# Minibinder variants against a transposase IS200-like domain-containing protein

The target is a transposase IS200-like domain-containing protein from Bacteroidota.

Target sequence (possibly a single domain): MNGTRDFIYIHALWAIKDDQSLLPLSIRKVLFTFIQKEAVANGIQLLAINGPADHVHCLFKLMPFQHVSGIVKQLKETTAEWLNNNKLLQHPFEWDEAFAVYSVSPTTIDKATDYIVKQEQYHATKTLAQELEAFDKMNAHL

Starting binder sequence: SIIAKIIKPLLDILKGFGPPAAPLMARVEELAKNLDDQEMLERLVDDFYDFVSRKAEEAMQRNNQ

Modelled complex:
């Protein structure tokens, strides 16, 4: 074999703690570029990032030595710190403690990317709770 | 204003990329002169994300000896 083959893709989702942490469009667009910069600095292969005012979707390629919850925790901690240190919101910013992670087949990466890119469109008519329910139904039956 | 709050964070992110970021840094400084120009902000942050994403992809694909 000519080296290790790694094709593990993770779709992660995490939300703000409450409405005091809502992210205006301008702020969250800058936040997404900050996350991309932080991903490079920490060896995280980020493939897509987007989200509406109340949550973030992140698609990344997982290296075999990386810890999925470790990546999500690091991104949540550094972004909350960045938002608070720059005083970008009127109140202290907090993420909810929970997060969701889903595996993504290599054959569906483009579909997952498109879904993430179109988050504003999806949430024009759907709440986070409806989105999570849809993912729960999709994953409850193998 | 939200625009006034993000000027320094944008410049801080960009200065880590050196000369290739200079055109975007100039646009951030122009935005700083027009603190209510939401359309300029939206175009800038989209181009900004694309720039950073390309640099991230280049860094991840680079095969150093």
């Amino acid at each position: 074999m000519n080296g290790t083959r790694d094709f593990i893709y993770i779709h992660a989702l995490w939300a703000i703690k409450d409405d005091q942490s809502l992210l205006p469009l301008s702020i969250r667009k800058v936040l997404f570029t900050f996350i991309q910069k932080e991903a490079v600095a920490n060896g995280i292969q980020l493939l897509a990032i987007n989200g509406p005012a109340d949550h973030v979707h992140c698609l990344f390629k997982l290296m075999p030595f990386q810890h999925v919850s470790g990546i999500v925790k690091q991104l949540k901690e550094t972004t909350a710190e960045w938002l608070n240190n720059n005083k970008l919101l009127q109140h202290p910013f907090e993420w909810d403690e929970a997060f969701a992670v889903y595996s993504v087949s290599p054959t569906t990466i483009d579909k997952a990317t498109d879904y993430i890119v179109k988050q504003e469109q999806y949430h024009a008519t759907k709440t986070l709770a409806q989105e999570l329910e849809a993912f729960d139904k999709m994953n409850a039956h193998l | 204003s939200i625009i006034a709050k993000i000027i320094k964070p944008l410049l801080d992110i960009l200065k880590g990329f050196g000369p290739p970021a200079a055109p975007l840094m100039a646009r951030v400084e122009e935005l700083a002169k027009n603190l209510d120009d939401q359309e300029m902000l939206e175009r800038l942050v989209d181009d900004f994300y694309d720039f950073v994403s390309r640099k991230a992809e280049e860094a991840m694909q680079r095969n150093n000896q």

All structures and binding effects described here come from computation rather than measurement.

1. Problem: The starting binder is the first parent. What does p.Ile2Ala, at the beginning of helix 1, do? Solution: Predicted binding is about the same, and the parent stays. Binder Ile2 rests against target Ile27, whereas the shorter alanine only grazes target Ser26. This hydrophobic contact seems to contribute little.

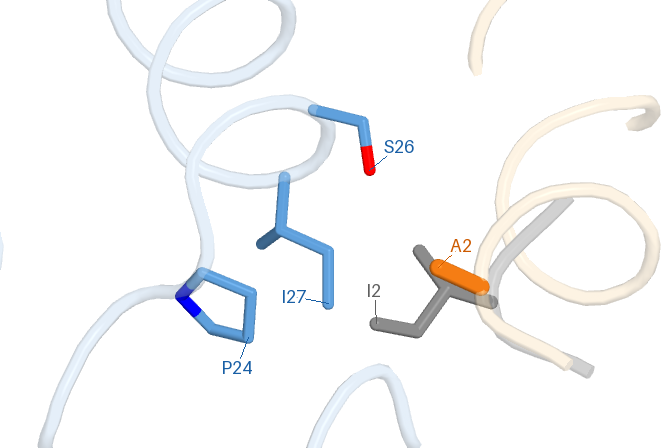
Mutation p.Ile2Ala, with the old side chain in gray, the new one in orange, and target Pro24, Ser26 and Ile27 in blue. Throughout, dashed lines are the polar contacts of just the one model drawn; the text goes by what most predictions agree on, which may be fewer bonds.

2. Problem: How does a design with p.Pro9Phe in helix 1 fare? Solution: It is predicted to bind far more weakly and is dropped. Binder Pro9 fits against target Trp82 and Asn86, but with phenylalanine the binder has no reliable placement. A site that suits the compact proline ring probably lacks room for a large aromatic group.

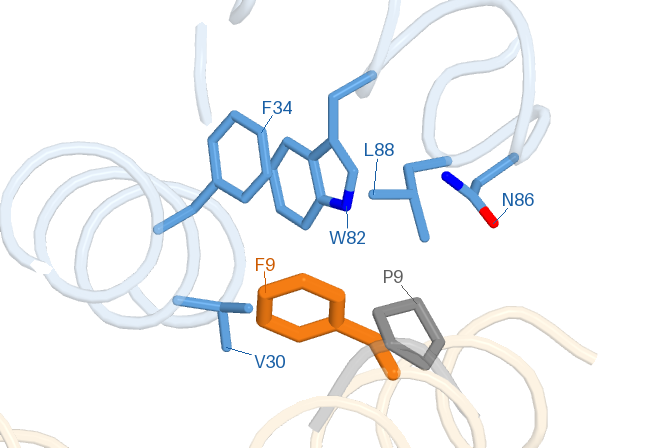
Mutation p.Pro9Phe among target Val30, Phe34, Trp82, Asn86 and Leu88.

3. Problem: In helix 3, p.Phe48Gln exchanges an aromatic ring for an amide. What follows? Solution: Computed binding goes down sharply, so the parent is kept. Binder Phe48 lies against target Thr33, while the glutamine design cannot be positioned with confidence. Burying an amide without suitable hydrogen-bond partners may be costly.

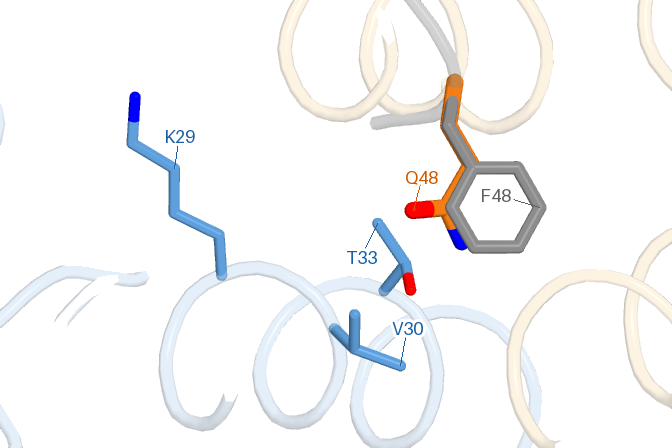
Mutation p.Phe48Gln, overlaid on the parent's pose, with target Lys29, Val30 and Thr33.

4. Problem: What is the effect of p.Asp46Pro, also in helix 3? Solution: The mutation is predicted to destabilize the complex severely and is discarded. Binder Asp46 forms a salt bridge with target Lys29, and no dependable binding mode emerges with proline. Proline both removes the negative charge and tends to disrupt helices, so either could be responsible.

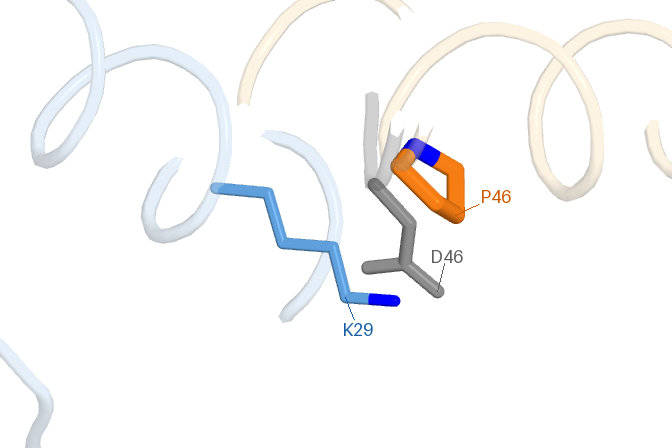
Mutation p.Asp46Pro beside target Lys29.

5. Problem: In helix 1, p.Ile6Leu swaps one isomer for another. How does binding respond? Solution: The design is predicted to bind more tightly and becomes the parent. Binder Ile6 contacts target Val30; leucine keeps that contact and also reaches target Leu88. Moving the branch point away from the backbone probably fills this hydrophobic patch better, and leucine also suits helices well.

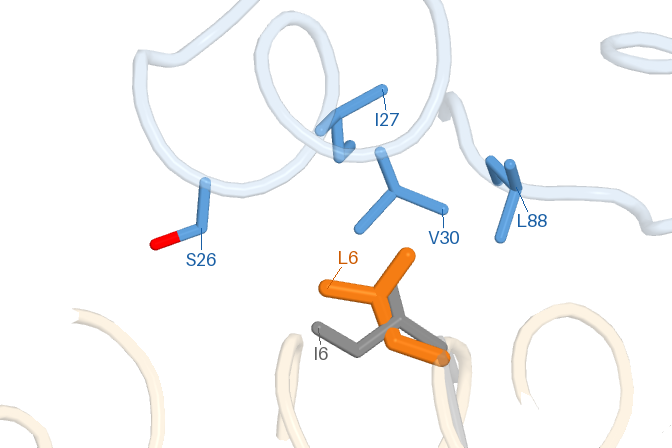
Mutation p.Ile6Leu with target Ser26, Ile27, Val30 and Leu88.

6. Problem: With Leu6 in the parent, what does p.Phe48Met in helix 3 do? Solution: The predicted effect is strongly positive, and the mutation is carried forward. Both side chains lie against target Thr33, so the contacts alone do not explain the gain. Slimmer, flexible methionine may fit the space more comfortably than a rigid ring.

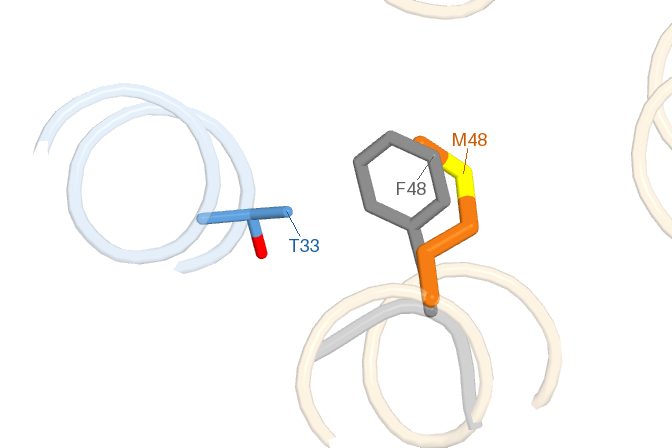
Mutation p.Phe48Met next to target Thr33.

7. Problem: The mutation p.Lys55Glu reverses a charge on helix 3. What happens? Solution: Computed binding holds level, and the parent remains. Neither lysine nor glutamate makes a lasting contact with the target, which probably explains the indifference to charge.

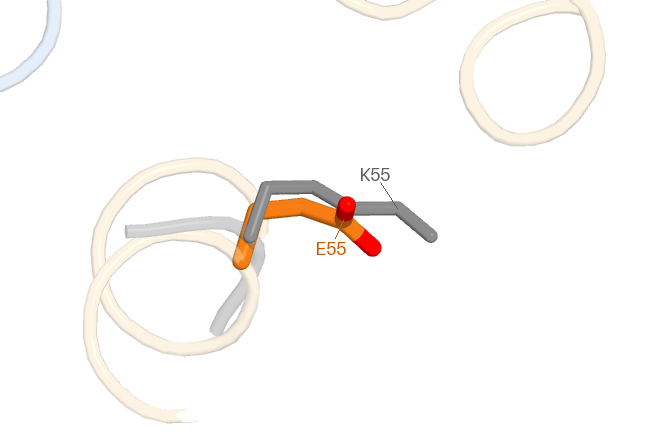
Mutation p.Lys55Glu, with no target residue near enough to be drawn.

8. Problem: What comes of p.Ala59Lys, further along helix 3? Solution: The predicted effect is neutral, so alanine stays. Binder Ala59 only brushes target Val40, while lysine donates a hydrogen bond to that residue's backbone. The cost of restraining a long side chain and displacing water may cancel the bond's benefit.

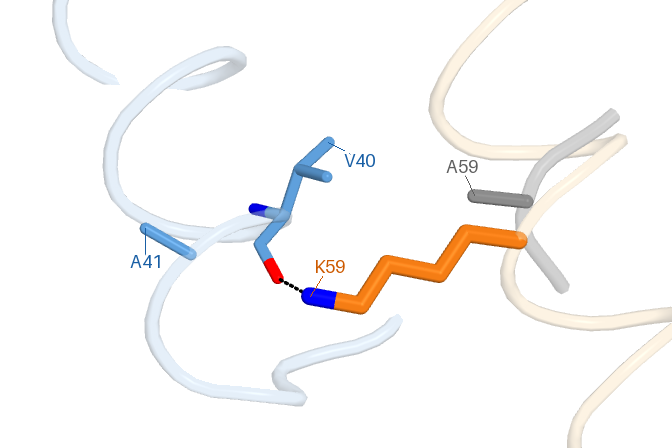
Mutation p.Ala59Lys near target Val40 and Ala41.

9. Problem: How does p.Gln38Tyr, early in helix 3, compare with the parent? Solution: The design is predicted to bind about equally well and is not adopted. Binder Gln38 hydrogen-bonds to target Ser26, whereas tyrosine finds no consistent partner. That bond appears dispensable, perhaps because water can satisfy the same groups.

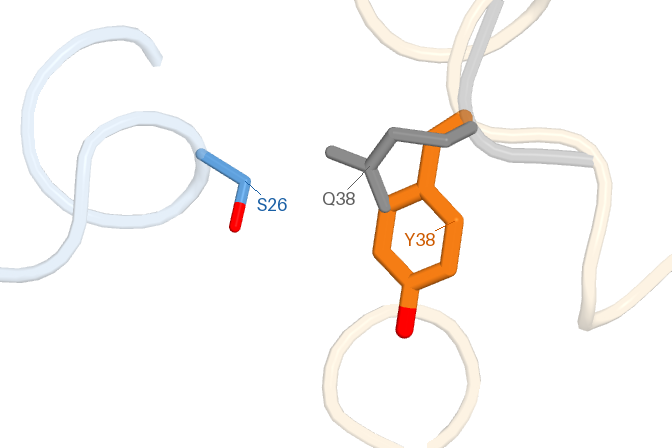
Mutation p.Gln38Tyr with target Ser26.

10. Problem: The mutation p.Val52Gly removes a side chain from the middle of helix 3. What is the result? Solution: Computed binding goes up, and this design becomes the parent. Binder Val52 presses against target Thr33, Gln36 and Lys37, while glycine only skims Gln36. Other contacts rearrange: binder Ile13 trades target Lys37 for Thr33, binder Phe17 gains target Gln36, and binder Tyr49 replaces its packing against target Thr33 with a backbone hydrogen bond. Binder Gln38 loses its bond to target Ser26. Removing bulk plausibly lets the helices settle into a better fit, outweighing glycine's low helix propensity.

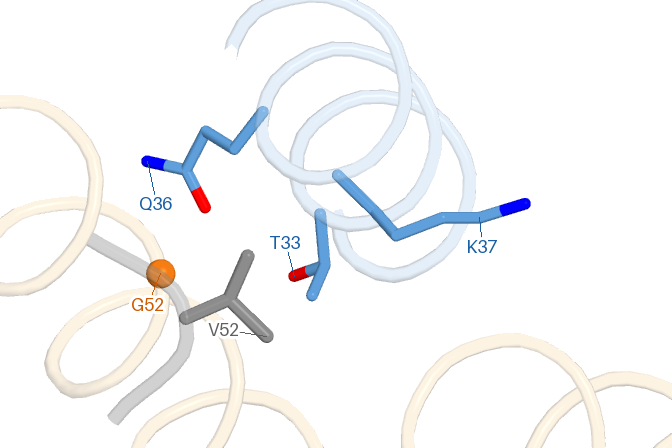
Mutation p.Val52Gly facing target Thr33, Gln36 and Lys37.

11. Problem: The parent now carries Leu6, Met48 and Gly52. What does p.Phe17Gln in helix 1 do? Solution: Predicted binding hardly moves, and phenylalanine is retained. Binder Phe17 lies across target Gln36 and Lys37, whereas glutamine just reaches Lys37. Binder Asp12 and Ile13 gain backbone hydrogen bonds with target Lys37, and binder Leu6 picks up target Ser26. Meanwhile, binder Tyr49, Ala59 and Asn64 lose interactions with target Thr33, Val40 and Lys61, respectively. These gains and losses may balance.

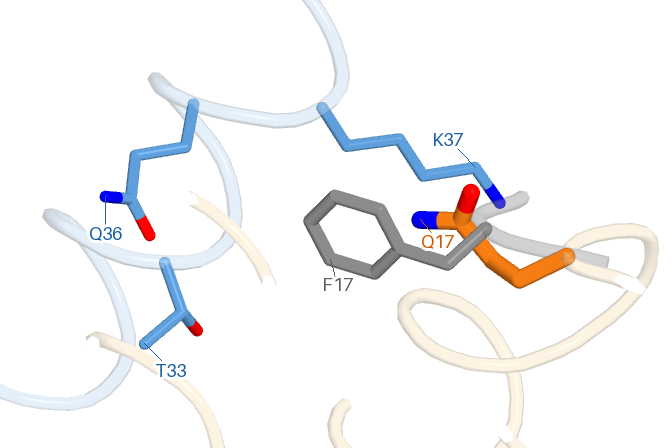
Mutation p.Phe17Gln alongside target Thr33, Gln36 and Lys37.

12. Problem: What happens when p.Met60Ala shortens a side chain late in helix 3? Solution: The modelled complex is about as stable as before, and the parent stands. Binder Met60 touches target Gln45 and Leu47, while alanine retains only Gln45. A new backbone hydrogen bond between binder Ser53 and target Gln36 may compensate, or the lost contact may matter little.

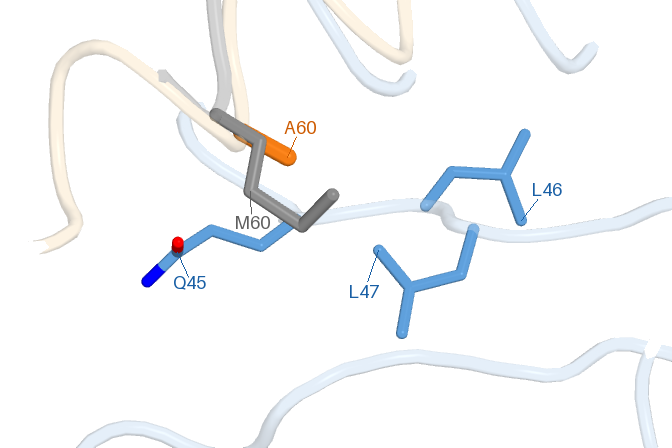
Mutation p.Met60Ala with target Gln45, Leu46 and Leu47.

13. Problem: Back in helix 1, how does p.Phe17Lys fare? Solution: The predicted effect is strongly negative, and the design is dropped. In the parent, binder Phe17 meets target Gln36 and Lys37; with lysine, the binder's placement becomes uncertain. Since neutral glutamine is tolerated, losing the ring is unlikely to be the whole cause. Repulsion from target Lys37 is a plausible explanation.

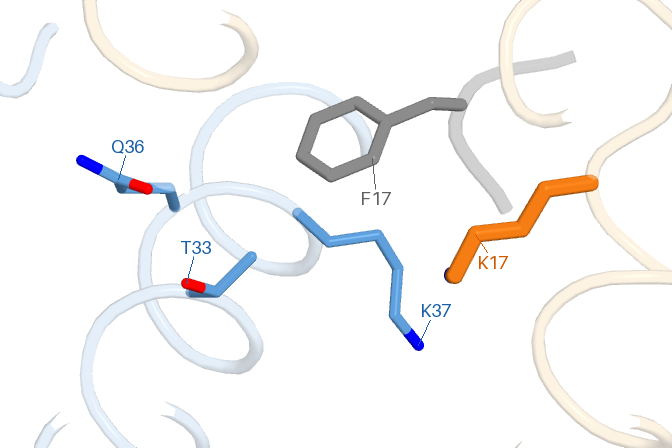
Mutation p.Phe17Lys, overlaid on the parent's pose, with target Thr33, Gln36 and Lys37.

14. Problem: What does p.Met48Thr in helix 3 do to binding? Solution: Computed binding is essentially unchanged, so methionine stays. Both residues contact target Thr33. Threonine's tolerance suggests that neither length nor a wholly nonpolar side chain is required. The position may instead disfavor a bulky ring or a long polar amide, although phenylalanine and glutamine are compared in an earlier background.

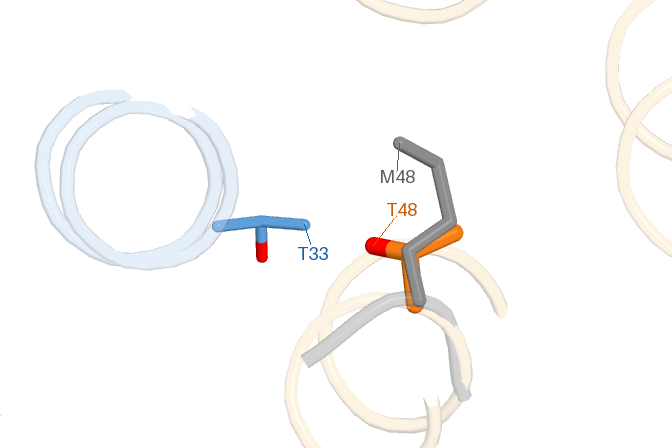
Mutation p.Met48Thr beside target Thr33.

15. Problem: How does the complex respond to p.Leu10Trp in helix 1? Solution: The mutation is predicted to destabilize it greatly, and leucine is kept. Either side chain contacts target Val30. With tryptophan, however, binder Val45 loses target Val30, and binder Tyr49 loses its backbone hydrogen bond with target Thr33 while gaining packing against target Ile49. The large indole may wedge helix 3 out of its preferred position.

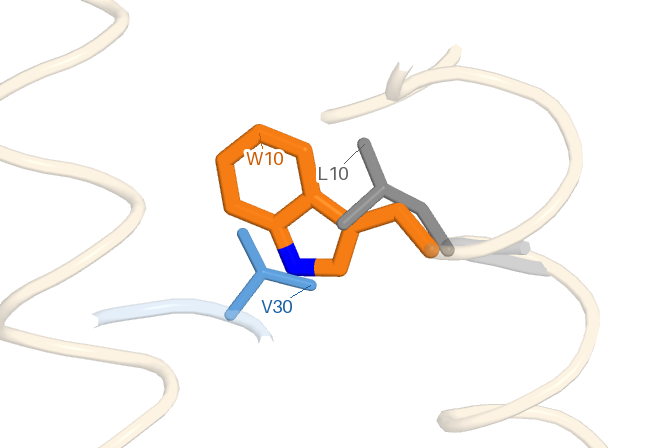
Mutation p.Leu10Trp next to target Val30.

16. Problem: What is the effect of p.Asn64Trp, near the binder's C-terminus? Solution: The predicted effect is negligible, and the parent remains. Binder Asn64 hydrogen-bonds to target Lys61, while tryptophan has no persistent contact. Helix ends often fray, which may make a bond here worth little.

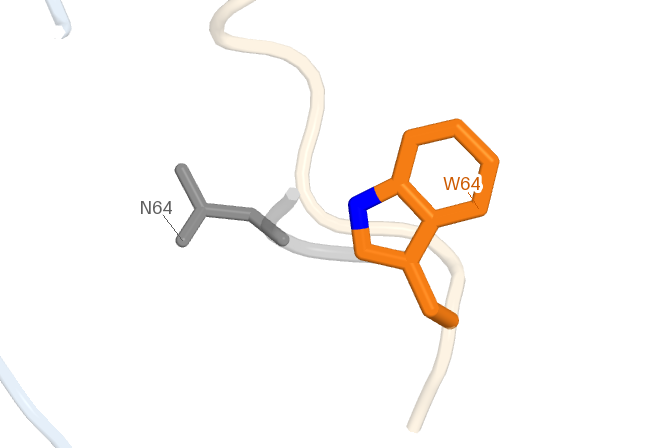
Mutation p.Asn64Trp, with the parent overlaid on the new pose and no target residue close enough to show.

17. Problem: In helix 1, p.Gly16Ala adds a methyl group. What follows? Solution: The design is expected to bind much like the parent and is not carried forward. Binder Gly16 scarcely meets target Lys37, whereas alanine rests against it. Neighboring binder Phe17 loses its contact with target Gln36, possibly offsetting the gain.

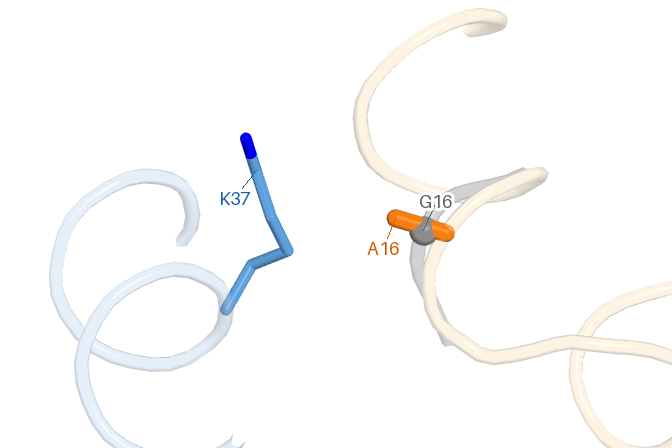
Mutation p.Gly16Ala near target Lys37.

18. Problem: How does p.Lys55Arg in helix 3 compare with the parent? Solution: Computed binding stays about level, and lysine is retained. Both positively charged side chains make only glancing contact with target Val40. Together with the glutamate design, this suggests that the position lies outside the interface core.

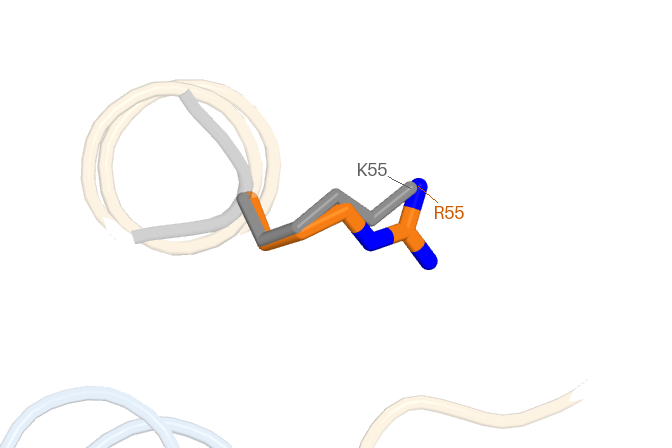
Mutation p.Lys55Arg, with no target residue within drawing range.

19. Problem: What does p.Leu41Phe, early in helix 3, do? Solution: Predicted affinity is similar, so the parent stays. Binder Leu41 lightly brushes target Ser26, and phenylalanine makes fuller contact with it. Binder Tyr49 also gains packing against target Ile49. Covering a small polar serine with a ring probably offers little hydrophobic benefit.

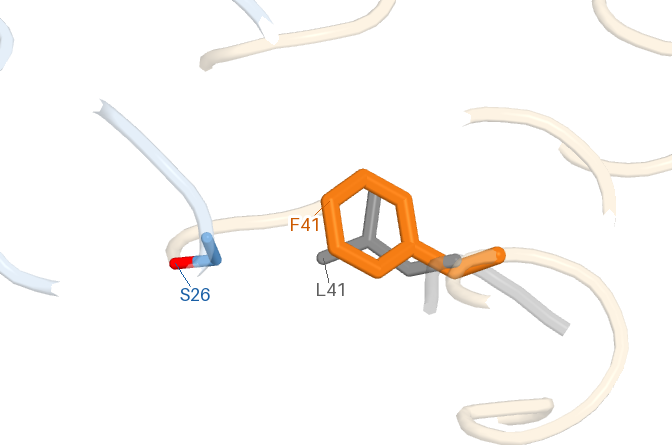
Mutation p.Leu41Phe with target Ser26.

The best design in this series combines p.Ile6Leu, p.Phe48Met and p.Val52Gly. It is predicted to bind far more tightly than the starting binder, and its interface is modelled with confidence.

Final binder sequence: SIIAKLIKPLLDILKGFGPPAAPLMARVEELAKNLDDQEMLERLVDDMYDFGSRKAEEAMQRNNQ

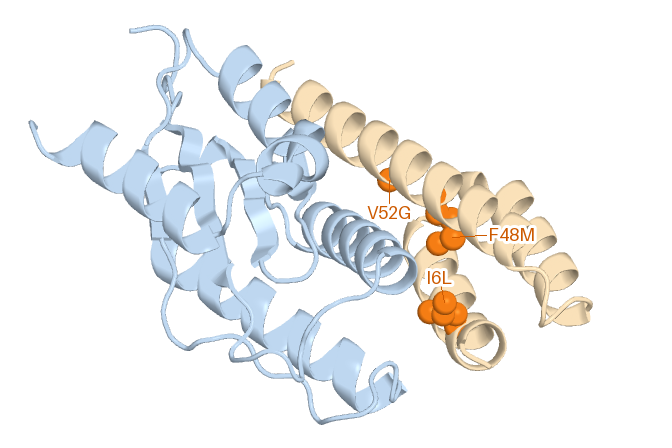
The whole final complex, with the target in pale blue, the binder in pale orange, and side chains that differ from the start as orange spheres.

Against this target, the predictions favor a close fit of binder helices 1 and 3 along the target helix bearing Val30, Thr33 and Gln36. On helix 1, they favor small to medium nonpolar side chains in the core: Leu6 against target Ile27, Val30 and Leu88, Pro9 against target Trp82 and Asn86, and Leu10 against target Val30. Binder position 17, beside target Lys37, accepts uncharged phenylalanine or glutamine.

On helix 3, they favor Asp46 paired with target Lys29, methionine or threonine at position 48 against target Thr33, and glycine over valine at position 52. Binder Ile13, Val45 and Tyr49 supply further packing, and binder Ser53 hydrogen-bonds to target Gln36, but no mutation tests their requirements. Binder positions 2, 16, 38, 41, 55, 59, 60 and 64 tolerate the substitutions tried, and extra contacts there bring no clear predicted gain.

The predictions disfavor large aromatic rings at binder positions 9, 10 and 48, glutamine at 48, proline at 46 and lysine at 17.